The target was an alpha-L-arabinofuranosidase C-terminal domain-containing protein from Parabacteroides.

Target sequence: MEYEYTYQPVIRHYAVSGYDKQTNEVVIKLVNGENTPWNTSINLSNMKSVQSEGMQITLSGMDPDDENSYANPEKVVPVETVLKGIKPSFEMVCQPNSFTILRIPCER

Starting nanobody, numbered sequentially along the chain: QVQLQESGGGLVQAGGSLRLSCAASGNVSSINWMGWYRQAPGKEREFVAGIQNGVESYADSVKGRFTISRDNAKNTVYLQMNSLKPEDTAVYYCAAYDSSILRIYWGQGTQVTVSS

Predicted starting complex, target first:
């Protein structure tokens, strides 16, 4: 092991969001690296409006312990579903070992 | 954006074979996963096969009969469908996942009809 400072701890939960001005959507990326469900809260209360339906894409089968996880293969099946019942503040559950993308129509 | 064009669908007898193709065009540099879904009348769209970095995934119902492959230079994915059954009758949709913008692109679909 040559470069000690390059070690990163495994991130158990990770969330980042951005706004897509071309589509007027908030795009939220949620990573659950644990073997248990992750309850998370989404807060869009600072938006002028939030639609009640959006899209969820779930990628499962990621292996956070595999150094070559980019070649992580058999279980990566994108599943796209309609996310219903969206309110400006809501909770959701991220599946174990998953990557979840939300696209929620909103006005900023 | 990305456009997907399927071809190769049609009518075939049970036990026969078809080969589907899907060409991706446009801004394809971030397309790292491509695959096939299908939708029979009155049913939800279901996963058939996918490929990422040369690694293939299949729905249980098609394992051993269908083979997915990809030509990265042409950004084209293929689905070889052998030993076709009437329950394989559906509209087959090509899909591509763009990891840079976190979006799935869909083709318009190609009809596959397997007569008994």
């Amino acid at each position: 092991m040559e470069y000690e400072y390059t070690y990163q701890p495994v991130i158990r939960h990770y969330a980042v969001s951005g706004y897509d001005k071309q589509t007027n959507e908030v795009v939220i990326k949620l990573v659950n690296g644990e073997n248990t469900p992750w309850n998370t809260s989404i807060n869009l209360s600072n938006m002028k409006s939030v639609q009640s339906e959006g899209m969820q894409i779930t990628l499962s089968g990621m292996d956070p312990d595999d150094e070559n996880s980019y070649a992580n293969p058999e279980k990566v099946v994108p599943v796209e579903t309609v996310l219903k019942g969206i309110k400006p503040s809501f909770e959701m559950v991220c599946q174990p070992n998953s990557f979840t993308i939300l696209r929620i129509p909103c006005e900023r | 954006q990305v456009q997907l064009q399927e071809s190769g669908g049609g009518l075939v007898q049970a036990g026969g074979s078809l080969r589907l193709s899907c060409a991706a065009s446009g801004n394809v540099s971030s397309i790292n996963w491509m695959g096939w879904y299908r939708q029979a009348p009155g049913k939800e769209r279901e996963f058939v096969a996918g490929i990422q970095n040369g690694v293939e995934s299949y729905a249980d119902s098609v394992k051993g009969r269908f083979t997915i492959s990809r030509d990265n230079a042409k950004n084209t994915v293929y689905l070889q469908m052998n030993s076709l059954k009437p329950e394989d009758t559906a509209v087959y949709y090509c899909a591509a996942y763009d990891s840079s913008i976190l979006r799935i692109y869909w083709g318009q679909g190609t009809q596959v009809t397997v007569s008994s």

All structures and binding effects here were computed, and none should be read as an experimental finding.

The first design put Q52→P + S57→F into the binder's CDR2. Q52 had grazed target N72 and V76, and S57 had hydrogen-bonded to the backbone of target E74. With both introduced, predicted affinity fell, and the starting design remained the template for further mutations. The model could not place the variant reliably. Phenylalanine cannot make the serine's side-chain bond and proline constrains a loop, so either may have contributed.

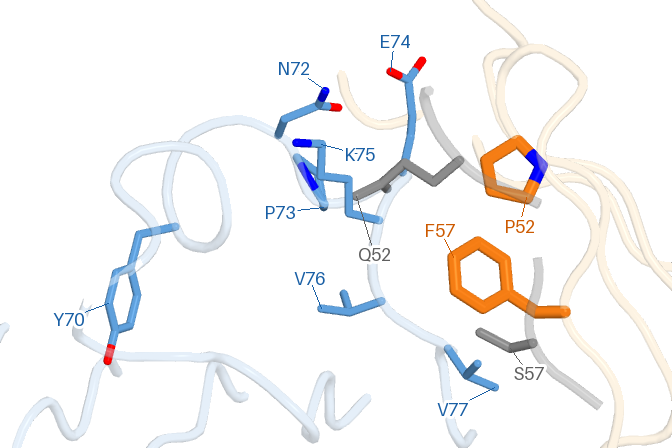
Q52→P + S57→F near target P73, E74 and V76, with old side chains gray, new ones orange and target residues blue. Here and below, any dashes link polar atoms that lie close in one sampled model; only those that persist from model to model count as bonds in the text.

Next came S57→E + Y97→G + L102→I + R103→Q. Besides the S57 bond, this involved CDR3, where Y97 had rested on target L59 and I101, and L102 on target V27, K29 and I101. Binder R103 had paired with target E25, close to the target's own R103. Next to the template, the variant was predicted to bind worse and was dropped. No dependable pose emerged; stripping a ring off a hydrophobic patch was one plausible cause.

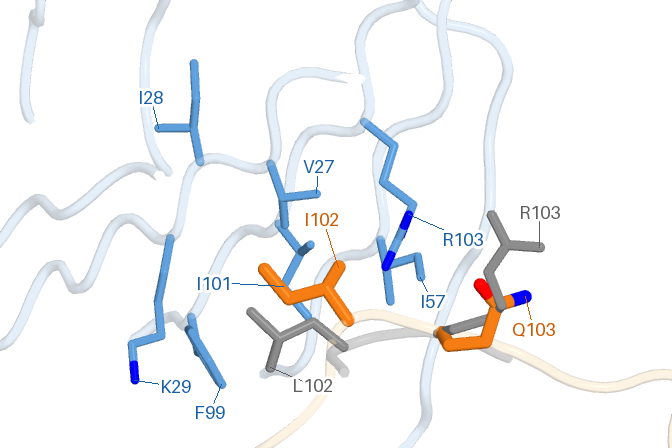
L102→I and R103→Q, laid onto the earlier pose, near target V27, K29, I101 and R103.

S57→P + Y97→L again replaced the serine bonded to target E74 and the ring on target L59 and I101. The predictions left the template the better binder. The variant's placement was uncertain. Leucine is hydrophobic but may have covered less of the patch, and proline lacks serine's hydroxyl.

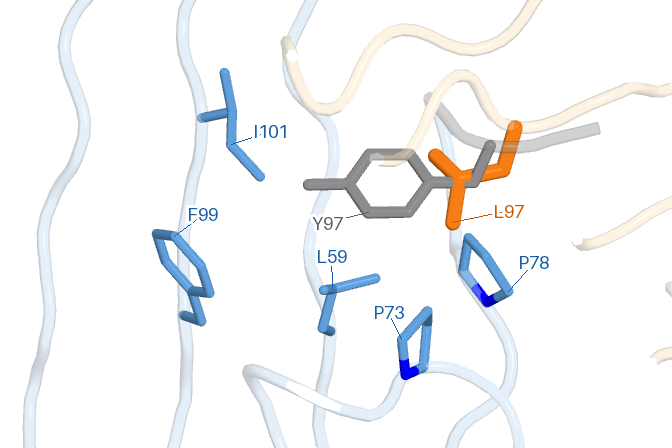
Y97→L near target L59, P78, F99 and I101.

Y97→L + I104→T paired the same ring replacement with a mutation at binder I104, which had leaned on target I57. Together they decreased computed affinity and were discarded. Again there was no trustworthy pose, though both mutations plausibly removed nonpolar surface that the target needed.

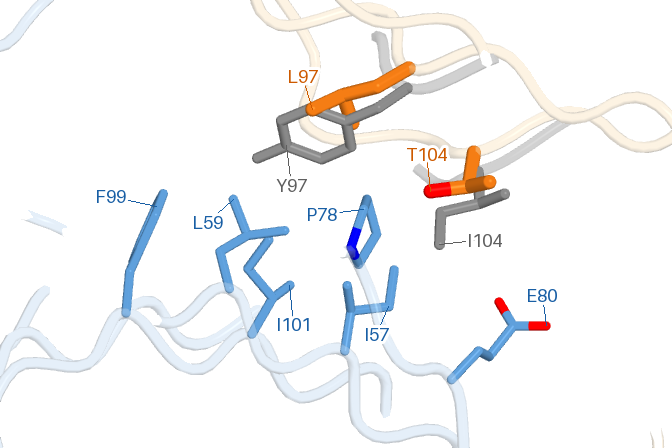
Y97→L + I104→T, laid onto the earlier pose, near target I57, L59 and I101.

Y97→F took only the hydroxyl off the ring lying against target L59 and I101. In silico, it raised affinity, and this design became the template. F97 kept both partners, while binder R103 no longer crowded the like charge of target R103. The patch probably preferred a ring with no polar group to accommodate.

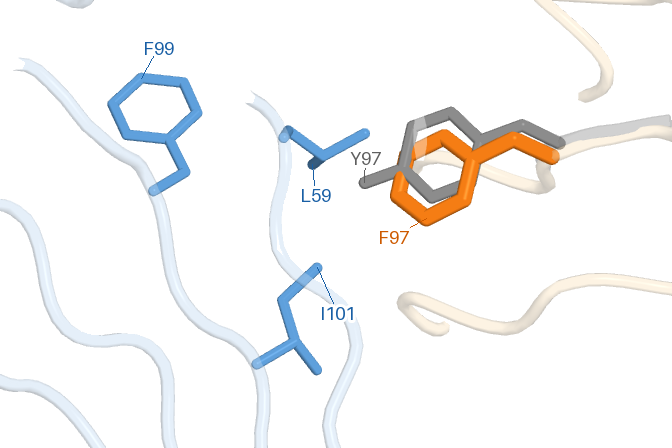
Y97→F beside target L59, F99 and I101.

I101→Y + R103→Y followed in CDR3. Binder I101 had made a backbone hydrogen bond to target R103, and binder R103 by then only brushed target T23, I57 and R103. With these tyrosines introduced, predicted affinity fell sharply, and the template was kept. The complex could not be modelled with confidence, and such light side-chain contacts did not explain the loss.

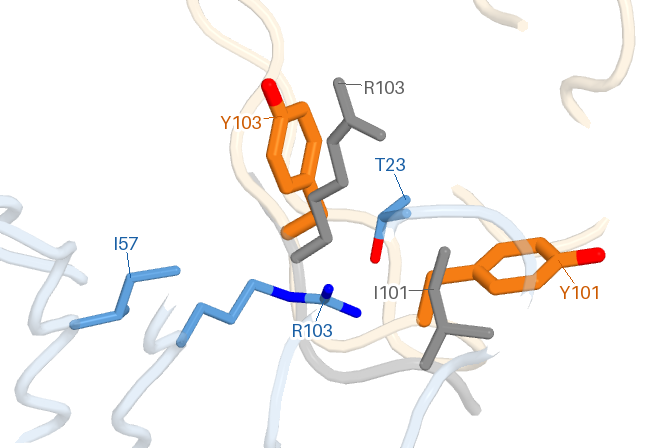
I101→Y + R103→Y near target T23, I57 and R103.

Q52→R + F97→Y + R103→K + I104→L spanned two loops. Q52 had skimmed target V76, F97 had covered target L59 and I101, binder R103 had been peripheral, and I104 had met target I57 and E80. Compared with the template, this variant was expected to bind much worse, so it was set aside. It had no reliable pose. Restoring the hydroxyl at 97 undid an earlier gain, but blame could not be assigned among four mutations.

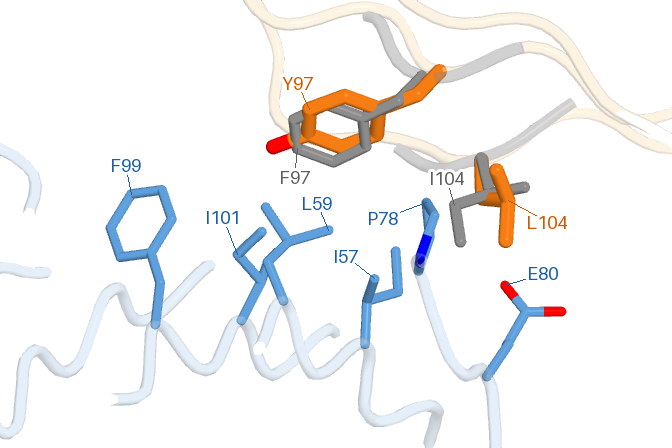
F97→Y and I104→L near target I57, L59, E80 and I101.

In W33→F + I104→M, the CDR1 tryptophan had bonded to the backbone of target V76 and pressed on V76 and P78, while I104 had touched target I57 and E80. The design was predicted to outperform the template and replaced it. F33 lost the bond but stayed on target P78, M104 added P78 to its partners, and F97 now reached target I57. A smaller ring and a flexible methionine may have let this hydrophobic cluster fit more closely, though neither was tested alone.

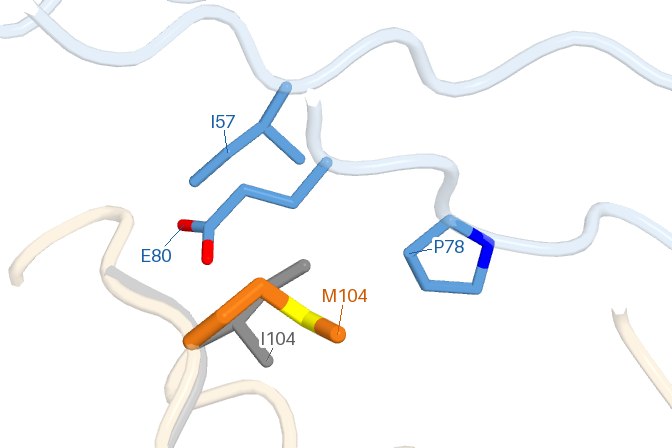
I104→M beside target I57, P78 and E80.

I101→L changed a binder residue that had held target R103 through its backbone. The mutation left computed affinity essentially unaltered and was not adopted. Leucine kept the same bond, as one would expect when the main chain makes the contact.

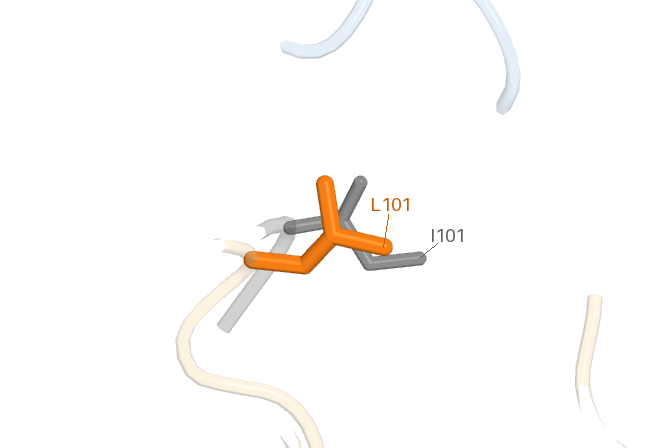
I101→L, with no target residue close enough to be drawn.

Y58→M + L102→V combined a CDR2 residue that had no persistent contact with a leucine that had lain on target V27 and I101 and bonded through its backbone to target R103. In silico, the pair lowered affinity, and the template stood. M58 stayed clear of the target, while V102 kept the bond and traded target V27 for K29. That modest exchange did not clearly account for the decline.

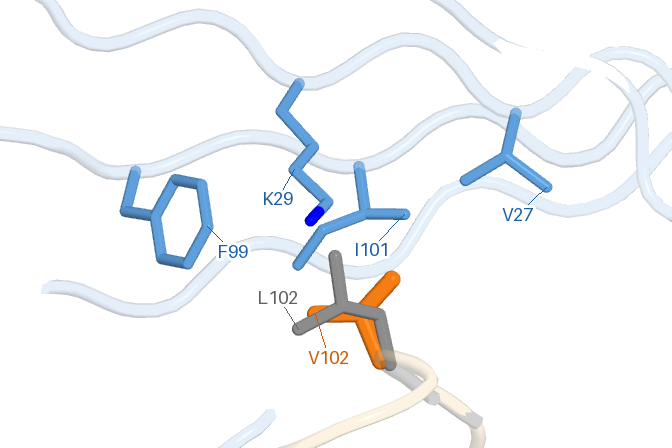
L102→V near target V27, K29, F99 and I101.

M104→Q replaced the methionine nestled against target I57, P78 and E80. With glutamine there, predicted affinity dropped steeply, and methionine was retained. No convincing pose was found. The two side chains are similar in length, so the likely problem was a polar amide on a largely nonpolar surface.

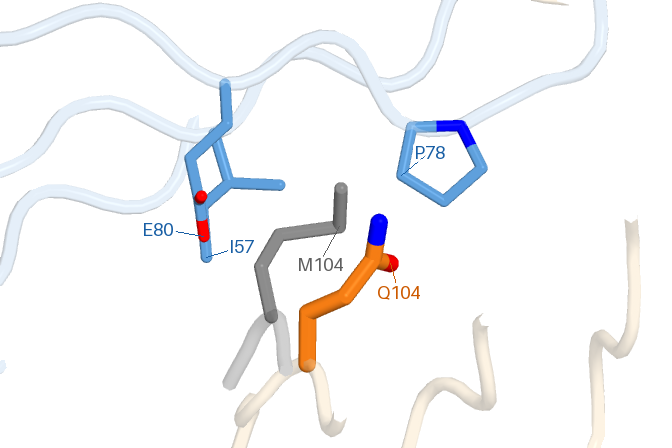
M104→Q near target I57, P78 and E80.

E56→D + S57→R + F97→Y + L102→R came next. Binder E56 and S57 had lightly touched target K75, and S57 also V77. F97 had spanned target I57, L59, P78 and I101, and L102 had sat on target V27 and I101. Beside the template, the variant was predicted to bind far worse and went no further. Its pose was unresolved, but a hydroxyl at 97 and a charge at 102 probably suited those greasy sites poorly.

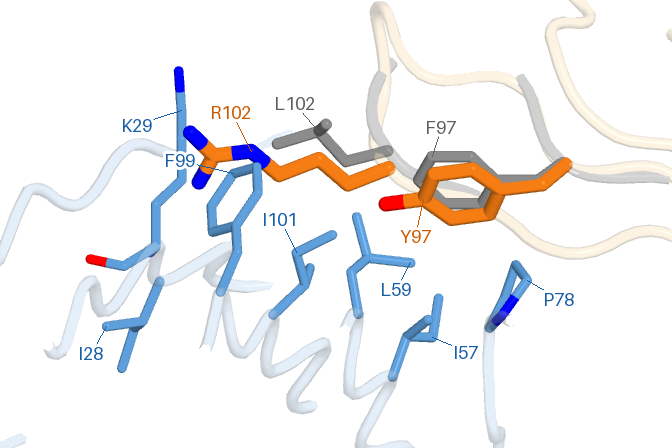
F97→Y and L102→R, laid onto the earlier pose, near target K29, I57, L59 and I101.

F33→W + E56→I + F97→M + L102→I altered the same F97 and L102 contacts, along with F33 on target P78 and E56 at the edge of target K75. The template remained by far the better predicted binder. The model could not settle on a placement. All the new residues were hydrophobic, which suggested that shape mattered as well as greasiness.

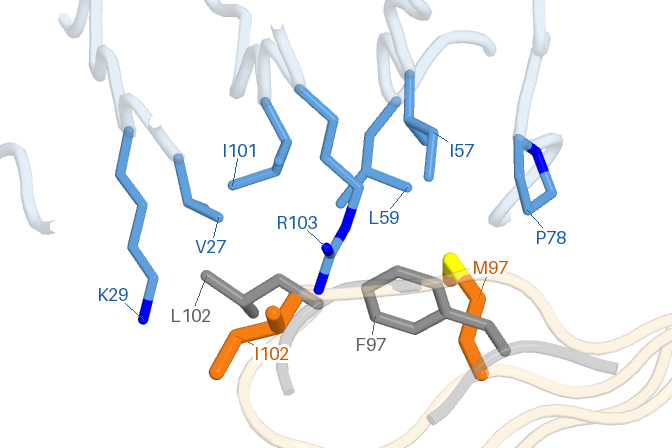
F97→M and L102→I near target V27, I57, L59 and I101.

Q52→R + Y58→M returned to CDR2, where Q52 had only just reached target E74 and V76 and Y58 had made no lasting contact. The pair increased computed affinity and gave the new template. R52 hydrogen-bonded to the backbone of target P73 and V76 and lay against E74, while M58 still made no stable contact. Arginine's reach toward backbone carbonyls was the likelier explanation, although the mutations were not separated.

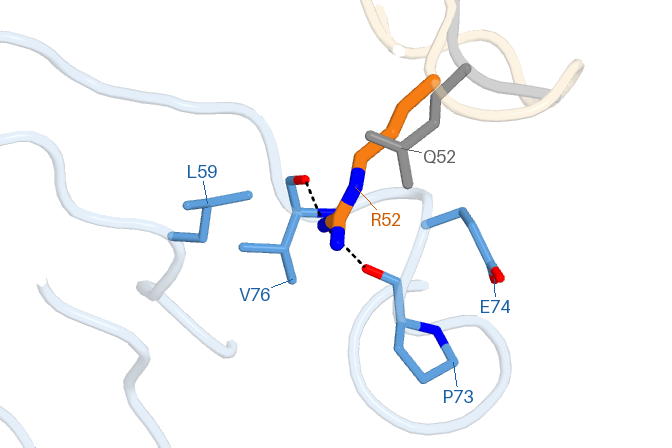
Q52→R beside target L59, P73, E74 and V76.

In F33→R + I101→W, the phenylalanine had rested on target V77 and P78, and the isoleucine had made its backbone bond to target R103. In silico, the design lost affinity, so it was not kept. W101 preserved that bond and touched target D20. R33 stayed on P78 and bonded to the backbone of target V76, which binder R52 released, suggesting that the arginines competed for one site.

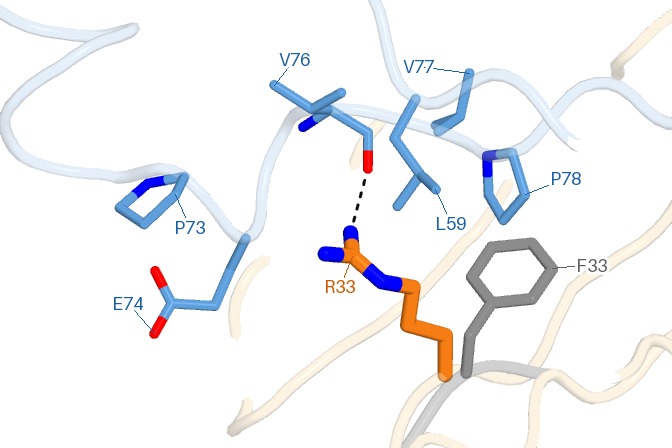
F33→R near target P73, V76, V77 and P78.

F33→R alone then replaced the ring on target V77 and P78. With only this mutation, predicted affinity fell heavily, and the template was unchanged. R33 bonded to the backbone of target P73 and V76, but R52 again lost V76 and binder N53 left target E74. The new bonds apparently could not repay the lost ring and the disturbance to CDR2. The comparison also hinted that W101 had cushioned the previous design.

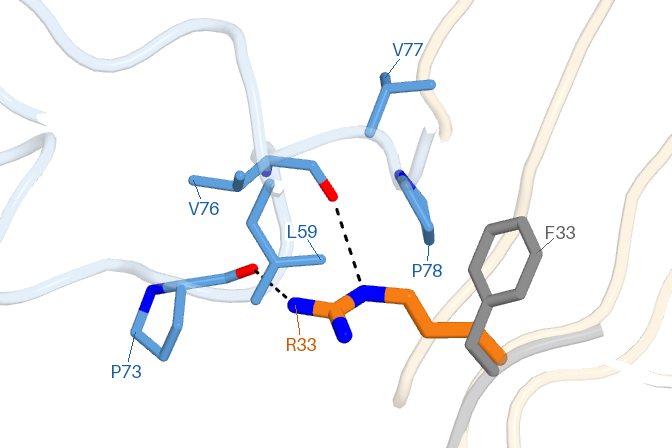
F33→R near target L59, P73, V76 and P78.

R52→A + F97→L shortened the arginine that had gripped the target's P73–V76 stretch and the ring that had lain on target I57 and I101. Against the template, the variant was expected to bind much worse and was abandoned. A52 made no sustained contact, and L97 reached only target L59. Binder F33 also lost target V77, and binder N53 and V55 lost E74, so trimming both residues seemed to loosen their neighbours too.

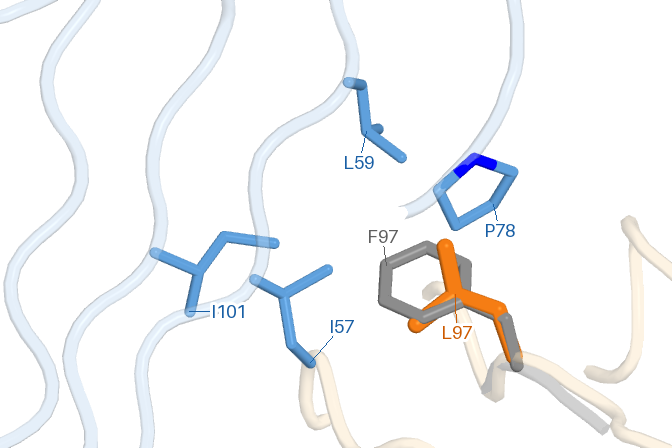
F97→L near target I57, L59, P78 and I101.

The next design was N53→D + I101→L + L102→V + R103→E. N53 had touched target E74, and binder I101 and L102 had made backbone bonds to target R103. L102 had also covered target K29, F99 and I101, and binder R103 had lain against target R103. The design was predicted to surpass the template and took its place.

The binder sat differently. E103 formed a salt bridge with target K29, L101 bonded to K29 through its backbone, V102 kept the leucine's packing partners, and D53 had no stable contact. Framework R45 paired with target E80, and R52 exchanged its bond to target P73 for one to the S60 backbone. Charge reversal at 103 plausibly favored this pose, but the four mutations shared the credit.

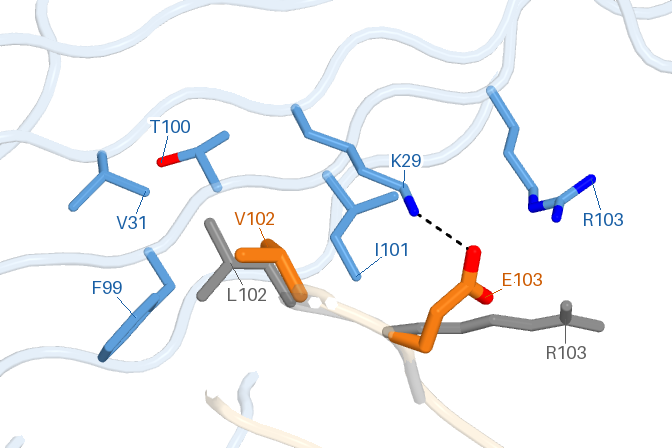
L102→V and R103→E, with the old binder laid onto the new pose, near target K29, F99, I101 and R103.

F33→Y + E103→R added a hydroxyl to the ring on target V77 and P78 and replaced the glutamate paired with target K29. The mutations decreased computed affinity, and the template was retained. Y33 kept its partners, but the pose moved again: binder R103 lay against target R103, and the bridges to target K29 and E80 were gone. That supported a role for the acid at 103, though a cost from Y33 could not be excluded.

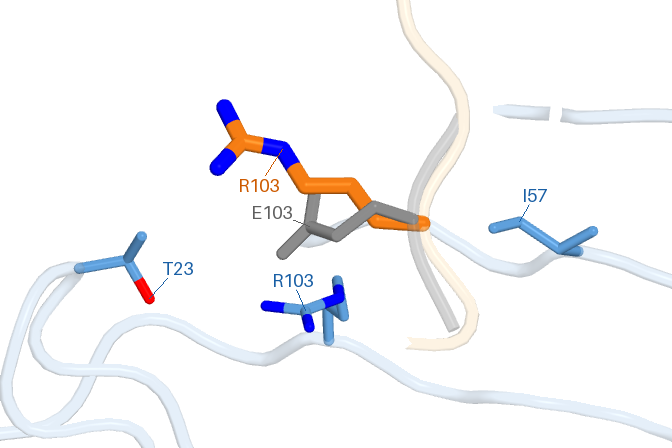
E103→R, with the old binder laid onto the new pose, near target T23, I57 and R103.

The best design overall therefore carried W33→F + Q52→R + N53→D + Y58→M + Y97→F + I101→L + L102→V + R103→E + I104→M. It was predicted to bind far better than the starting nanobody, with a confidently modelled interface.

Final sequence: QVQLQESGGGLVQAGGSLRLSCAASGNVSSINFMGWYRQAPGKEREFVAGIRDGVESMADSVKGRFTISRDNAKNTVYLQMNSLKPEDTAVYYCAAFDSSLVEMYWGQGTQVTVSS

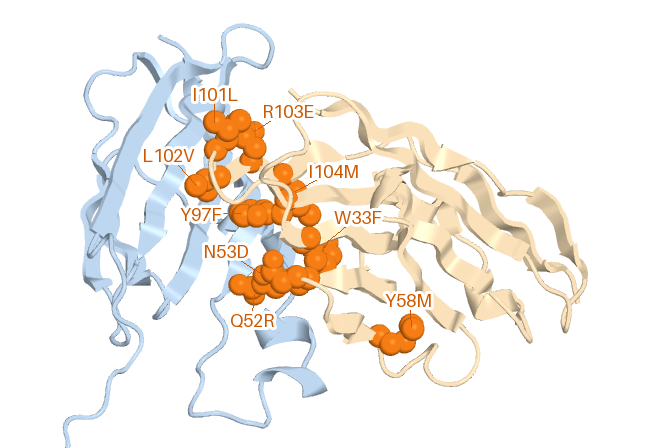
The final complex, with the target pale blue, the binder pale orange and side chains that differ from the start as orange spheres.

For this target, the predictions favored a hydrophobic centre: phenylalanine at binder 97 over target L59, P78 and F99, methionine at 104 on target I57 and P78, phenylalanine at 33 on target V77 and P78, and an aliphatic residue at 102 against target K29, F99 and I101. Around it they favored arginine at 52 for the backbone of target S60 and V76, and an acid at 103 for target K29. The framework helped too, with Y37 bonding to the backbone of target P78, F47 resting on P73 and V77, and R45 and W106 meeting E80. Binder 101 worked mainly through its backbone, while 53 and 58 made no lasting contact in the final complex.

The predictions argued against a hydroxyl at 97, a polar amide at 104 and arginine at 33. Less directly, since other mutations came along, they also disfavored losing the ring at 97, shortening R52, and placing a positive charge at 103 near the target's K29 and R103.